Biochemist: What are we starting from?

Structural biologist: A nanobody against a Zn-ribbon domain-containing OB-fold protein from a Nitrososphaerota archaeon. Every structure and outcome here is a model's prediction rather than a measurement.

Biochemist: Here are the sequences, numbered straight along each chain without an antibody scheme.

Target: MTIKERLTSLRDARTWEDKIPFHYEYTAGEAGERFLRGLIDGKILGARCENCQLTYLPPKMYCTNCFREIASFRDLGLKGRIAALTEAYVDFAGERVEKPYLIAFVTFADAKGGIIQRVTGSKPRIGSRVVARLKPRERRTGAITDILSFVVER

Starting nanobody: QVQLVESGGGLVQPGGSLRLSCAASGSSSTPSLMGWYRQAPGEQRESVASMTRFGRTTYADSVKGRFTISRDNAKNTVALQMNSLKPEDTAVYYCHAELARFIFLFEYWGQGTQVTVSS

Modelled complex:
């Protein structure tokens, strides 16, 4: 399924065909901080409920299946797949850009959820394999923008 | 709307000290990076010191050992303690912050505060 979504910082999204409410907070509690610290180390961490053997990305403080506090984290690696893809036609200020850019919802093996980020590379489409491209280590600050983009693999 | 407000600049003799302070208002989230840049007349703006939200610091070589950056993430403030000041530290000092919202990086700058080191 192609998910088209409204970017929260863009006023005039013109590609809305389906509405999927999207809220993202990478800093919700200790799980969110652990995820952001993981990015500094070049890792995409999921929160692992060992009781249910479920892994959540972005990490959650509590398992939604058994409601126990999650204390375990799993390195999901940098490779994922495009599960949804959209074009964006506006910049941060809401001004039209000359060339649209691509944003994807990237999923990872054995994890529920995913990461929304820019995607680049040749012919991105739903199902494409991608790899995270990170800032150099010395420039990472512990923010989702430490991931520059996901790049399509050949 | 995020605004950065600096304070603490002024005139000081060589060897003296100043403390700059900056508060980020209008933000509901903690900046991923806060720091200080400076620009002397006729020169390019240069990074002085920065600190990530998790406490990793970076200093320009010319200020290491003399300047100390600190942050209060609950108040979204950053401070620069400047000791052993030298005439070459004379510049306009700018507060800088980065916020990541969703997939976008936003940069914010203060209006600057003058630091003058003169005998």
């Amino acid at each position: 399924m192609t998910i088209k979504e409204r970017l929260t910082s863009l006023r005039d999204a013109r590609t809305w065909e389906d509405k999927i409410p999207f809220h993202y907070e990478y800093t919700a509690g200790e799980a969110g901080e652990r995820f952001l610290r993981g990015l500094i180390d070049g890792k995409i961490l999921g929160a692992r409920c060992e009781n249910c053997q479920l892994t959540y990305l972005p990490p959650k403080m509590y398992c939604t299946n058994c409601f126990r506090e999650i204390a375990s984290f799993r390195d999901l690696g940098l490779k994922g797949r495009i599960a949804a893809l959209t074009e964006a036609y506006v910049d941060f200020a809401g001004e039209r850009v000359e060339k649209p850019y691509l944003i994807a919802f990237v999923t990872f093996a054995d994890a529920k959820g995913g990461i929304i980020q820019r995607v680049t590379g040749s012919k991105p489409r739903i199902g494409s394999r991608v790899v995270a491209r990170l800032k150099p280590r010395e420039r990472r600050t512990g923010a989702i923008t430490d991931i520059l983009s996901f790049v399509v693999e050949r | 709307q995020v605004q950065l407000v600096e304070s603490g600049g002024g005139l000081v003799q060589p060897g003296g000290s100043l403390r700059l302070s900056c508060a980020a208002s209008g933000s509901s989230s903690t900046p991923s990076l806060m720091g200080w840049y400076r620009q002397a007349p006729g020169e390019q703006r240069e990074s002085v010191a920065s600190m990530t939200r998790f406490g990793r610091t970076t200093y320009a070589d010319s200020v290491k050992g003399r300047f100390t950056i600190s942050r209060d993430n609950a108040k979204n403030t950053v401070a620069l303690q400047m000791n052993s000041l030298k005439p070459e530290d004379t510049a306009v000092y700018y507060c800088h912050a980065e916020l990541a919202r969703f997939i976008f990086l936003f940069e914010y700058w203060g209006q600057g505060t003058q630091v003058t080191v003169s005998s």

How does it sit?

Structural biologist: In CDR2, F54 lies against the target's helical E33, L36 and R37, while R56 hydrogen-bonds to target backbone. Binder L33 and T52 meet target loop residue T141. A hydrophobic CDR3 stretch, F102 to F106, covers target F92, Y101, I103, I116 and T145.

Biochemist: The first step makes L33->F in CDR1, beside target T141, and F104->D, at a ring touching target F92 and Y101. What happens?

Structural biologist: It ranks far worse, with no reliable placement. Putting charge against aromatic rings may be costly, though either replacement could be responsible.

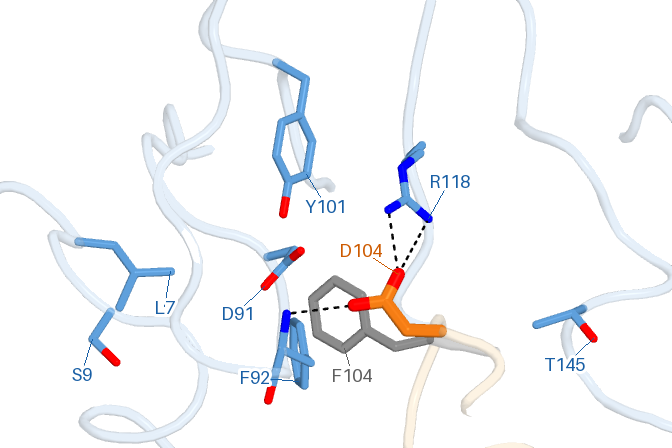
F104->D near target F92 and Y101, with the old side chain gray, the new one orange and target residues blue. These views use one predicted model apiece and draw its polar contacts as dashes; the text goes by what most predictions agree on, which may be fewer bonds.

Biochemist: Next come F54->Y, A100->Q, F102->W and L105->H. Binder F54 meets the helix, A100 grazes target A143 to T145, F102 touches target L7 and I116, and L105 touches T145.

Structural biologist: Predicted binding is greatly reduced, and the model cannot settle on a complex. Added bulk or polarity may be to blame.

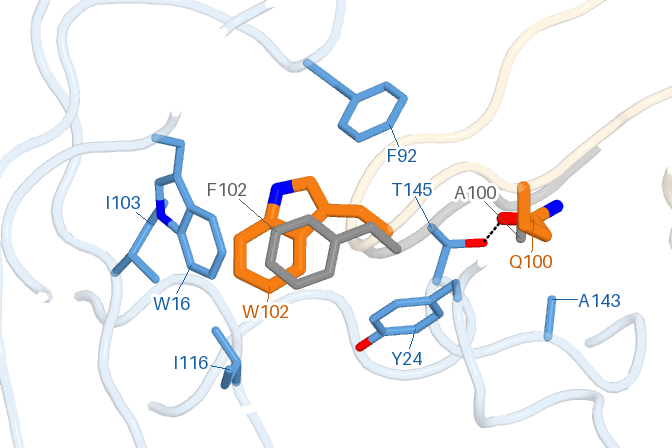
F102->W and A100->Q near target I116, A143 and T145.

Biochemist: What about L33->T and T52->N, both beside target T141, with F54->N at the helix and F102->V at target L7 and I116?

Structural biologist: That ranks worse. The nanobody sits differently: V102 meets target F22 and the other new residues lose contact, plausibly because so much hydrophobic surface is gone.

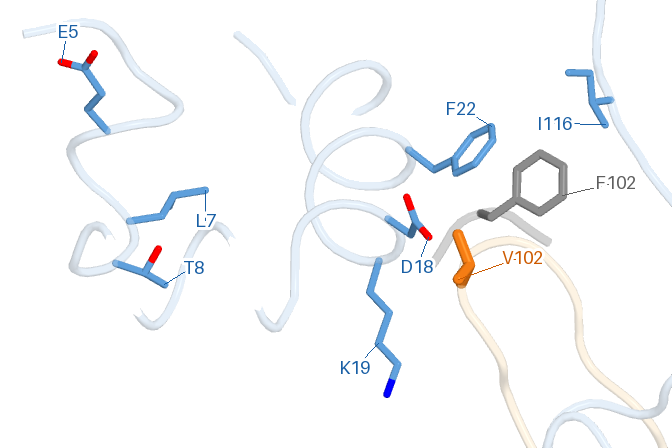
F102->V with target L7, F22 and I116.

Biochemist: And F106->V alone, where CDR3 touches target F92?

Structural biologist: Predicted binding is improved, making this the template, the design later steps build on. Valine still touches target F92, so a ring seems unnecessary, though the contacts don't explain the gain.

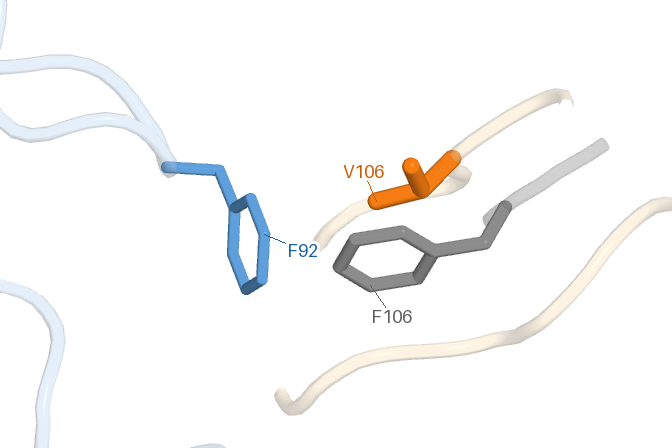
F106->V beside target F92.

Biochemist: Now S28->N, at a CDR1 serine with no lasting target contact.

Structural biologist: Predicted binding is essentially unchanged, and the template stays. Asparagine also finds no partner. Binder R53 loses a salt bridge to target E33, apparently at little cost.

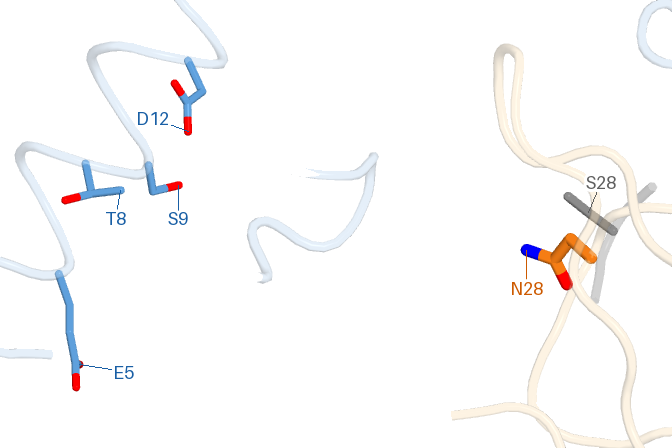
S28->N with target E5, T8 and D12.

Biochemist: Take F54->P at the helix, A100->G near target T145, F104->L at target F92 and Y101, and V106->Y at F92.

Structural biologist: It ranks far worse. The nanobody shifts, P54 leaves the helix, and binder F102 loses target I116. Binder Y106 hydrogen-bonds to target D91, and E98 pairs with target K135 and R139, but these seem poor compensation for lost packing.

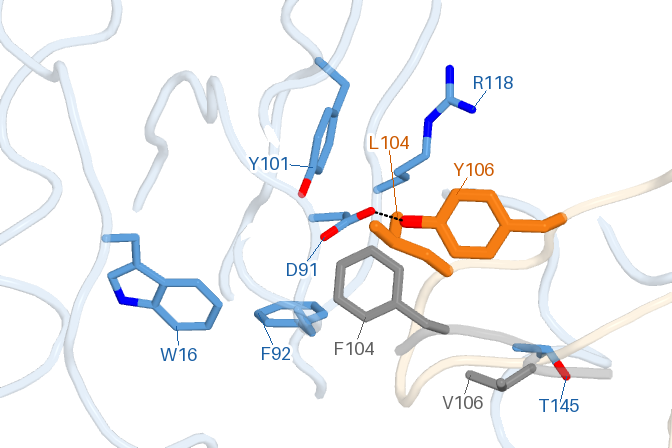
F104->L and V106->Y near target D91, F92 and Y101.

Biochemist: Then S32->W, R53->Y, R56->E and F102->N? Binder S32 brushes target T141 and A143, R53 pairs with target E33, R56 bonds to target backbone at R137, E138 and R140, and F102 touches target I116.

Structural biologist: Predicted binding is sharply reduced, with no trustworthy arrangement. Glutamate cannot donate arginine's hydrogen bonds, one possible cause among several.

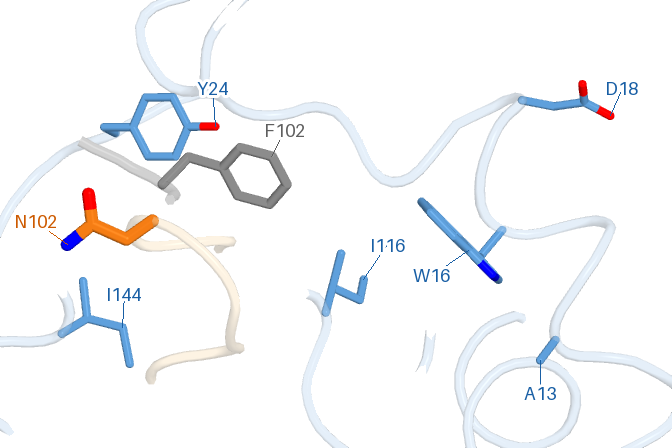
F102->N near target Y24, I116 and I144.

Biochemist: What does S28->D do at that unengaged serine?

Structural biologist: It ranks about level with the template, which stays. Binder R53 again loses target E33, and aspartate makes no lasting contact, suggesting a tolerant position.

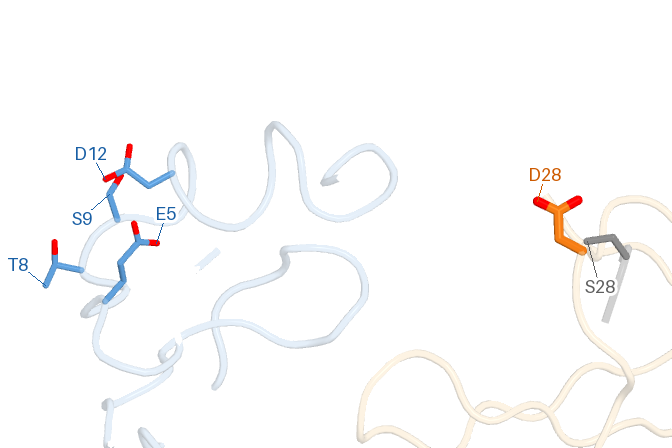
S28->D with target E5, S9 and D12.

Biochemist: Suppose S28->Y, still away from the target, accompanies L105->D, at the leucine against target T145.

Structural biologist: This ranks better and becomes the template. Binder D105 forms a salt bridge with target K135 and a hydrogen bond with T145. Binder R53 trades target E33 for G142's backbone, and binder I103 reaches target R118. Since Y28 stays unengaged, an acid suiting this polar patch is the likelier explanation, though it isn't isolated.

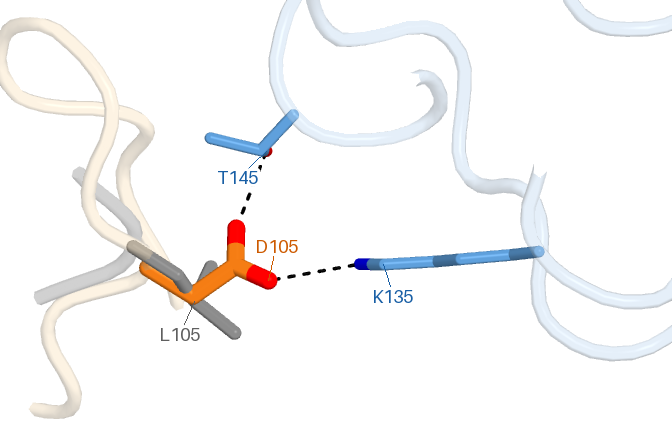
L105->D with target K135 and T145.

Biochemist: How about A100->H and R101->I, which currently touch target T145 and F92 respectively?

Structural biologist: Predicted binding is heavily reduced. Binder I101 keeps target F92, while H100 meets target A143 and I144. Binder R53 and R56 lose backbone bonds to target G142 and E138, so histidine may crowd that loop.

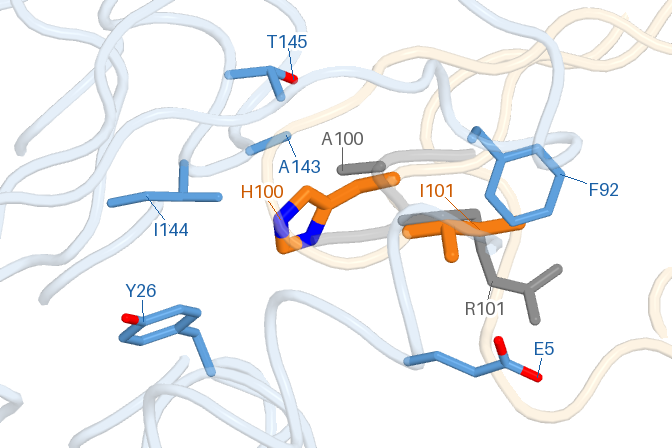
A100->H and R101->I near target F92, A143 and I144.

Biochemist: Now Y28->K, S32->N, L33->T and R101->I. Binder Y28 is free, S32 skims target T141 and A143, L33 touches T141, and R101 touches target F92.

Structural biologist: Predicted binding is improved, and all four enter the template. Binder N32 settles against target A143 and R53 against G142, while T33 only grazes T141, and K28 and I101 stay clear. CDR1 may fit the loop better. I101 is tolerated here, casting more suspicion on H100 in the previous step.

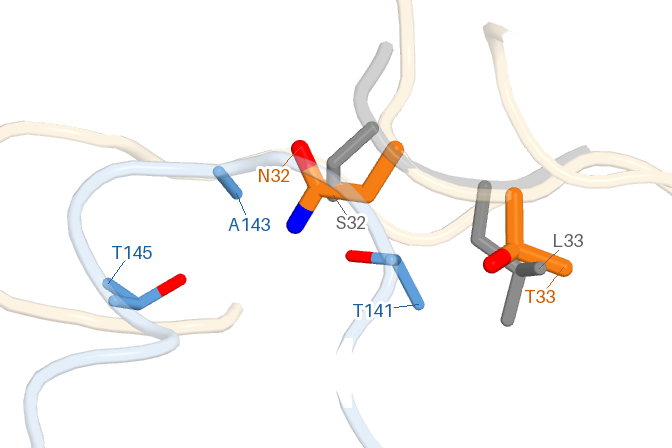
S32->N and L33->T beside target T141 and A143.

Biochemist: Consider T52->R, R53->G, R56->N and D105->G. In order, the old residues engage target T141; L36 and G142; the E138 and R140 backbone; and K135 and T145.

Structural biologist: It ranks far worse. Binder R52 and G53 find new bonds to target backbone, but N56 disengages, the salt bridge to target K135 disappears, and binder I103 and F104 lose target R118. Those losses probably outweigh the gains.

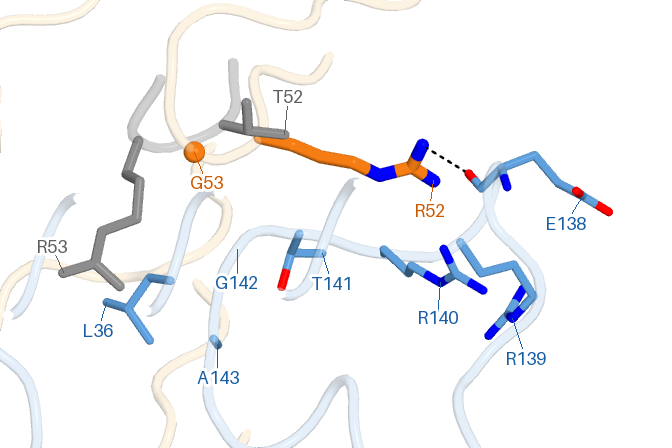
R53->G and T52->R with target L36, E138 and T141.

Biochemist: And N32->Y, beside target A143, with D105->G, at target K135 and T145?

Structural biologist: Again, predicted binding is much reduced. Tyrosine keeps target A143, but glycine cannot pair with K135. Binder R53 loses target G142, and binder I103 loses its backbone bond to target R118. The missing acid is a shared suspect, though tyrosine's bulk could contribute.

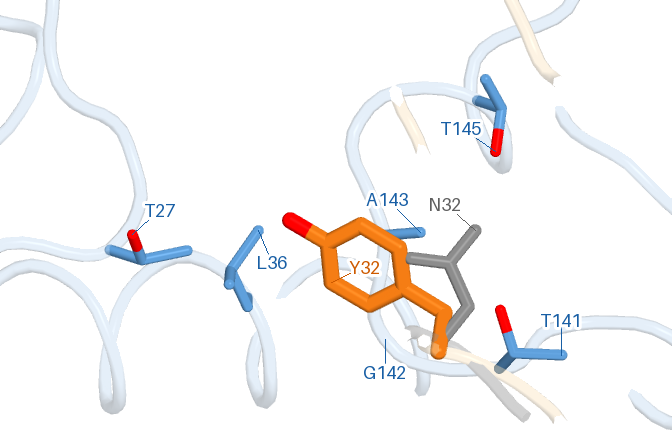
N32->Y near target T141, G142 and A143.

Biochemist: What of F54->I at the helix and F102->S, whose ring touches target I103 and I116?

Structural biologist: The pair ranks far worse. Binder I54 holds only target I40, and S102 merely brushes target Y24, I144 and T145. Both hydrophobic patches are probably underfilled.

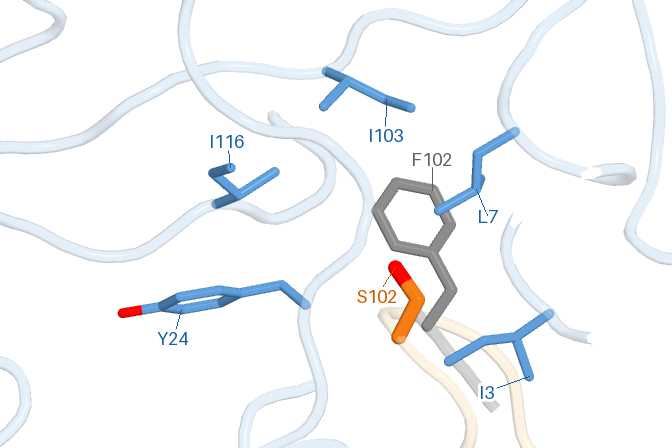
F102->S near target Y24, I103 and I116.

Biochemist: And F54->M alone? That ring touches target E33, L36, R37, I40 and G142.

Structural biologist: Predicted binding is greatly reduced. Methionine keeps all those neighbours except target E33, which pairs with binder R53 again. Hydrophobicity alone seems insufficient, so the flat, rigid ring likely matters.

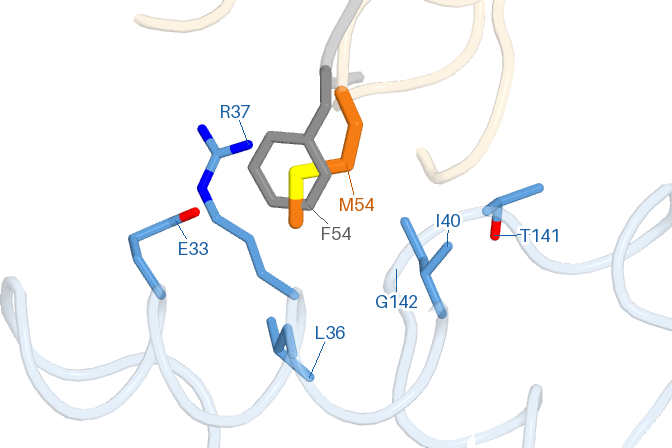
F54->M against target E33, L36, R37 and I40.

Biochemist: Next are T52->G at target T141, F54->I at the helix, I101->Y at an unengaged position, and I103->Q, which touches target I103, Q117 and R118.

Structural biologist: It ranks far worse, and no dependable complex emerges. Losing the ring at the helix and putting an amide against the strands could both contribute.

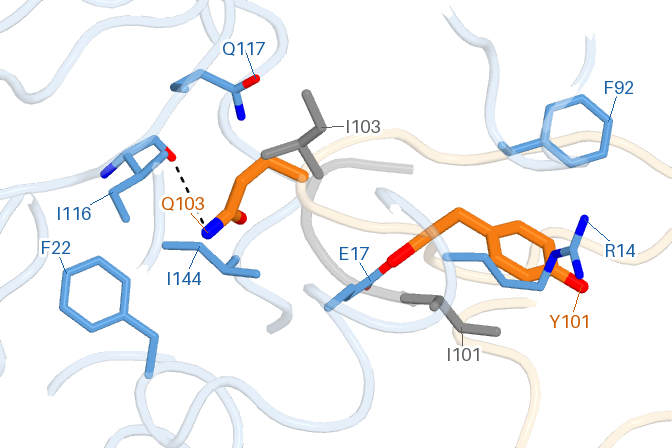
I103->Q and I101->Y near target F92, I116 and Q117.

Biochemist: Which design comes out best?

Structural biologist: The template from the eleventh step, carrying S28->K, S32->N, L33->T, R101->I, L105->D and F106->V. It ranks far better than the start, with a confidently predicted interface.

Final nanobody: QVQLVESGGGLVQPGGSLRLSCAASGSKSTPNTMGWYRQAPGEQRESVASMTRFGRTTYADSVKGRFTISRDNAKNTVALQMNSLKPEDTAVYYCHAELAIFIFDVEYWGQGTQVTVSS

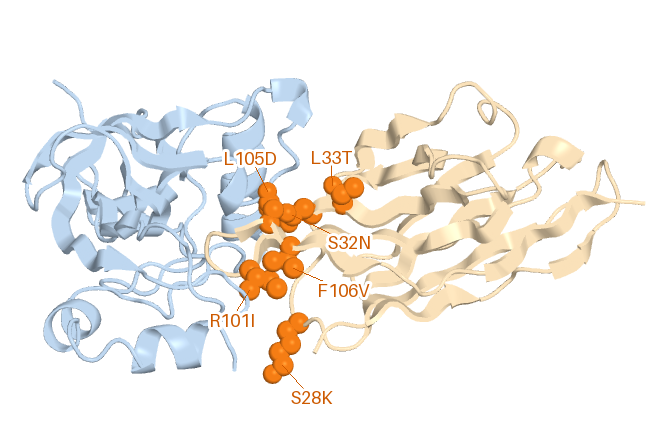
The final complex, with the target pale blue, the binder pale orange and side chains that differ from the start as orange spheres.

Biochemist: So what does this target want?

Structural biologist: In CDR2, the predictions favor F54 against the target's helix, with R53 and R56 donating hydrogen bonds to the neighbouring loop's backbone. Binder N32 and T52 suit target A143 and T141.

In CDR3, they favor hydrophobic F102 and I103 against the target's strands, aromatic F104 beside target F92 and Y101, acidic D105 facing target K135 and T145, and compact V106 against target F92. Binder position 28 tolerates varied side chains.

They argue most directly against replacing binder F54, even with methionine. Bulk at binder positions 32 and 100, polar residues at 102 to 104, and glycine at 105 also look unfavorable, but that evidence comes only from combined replacements.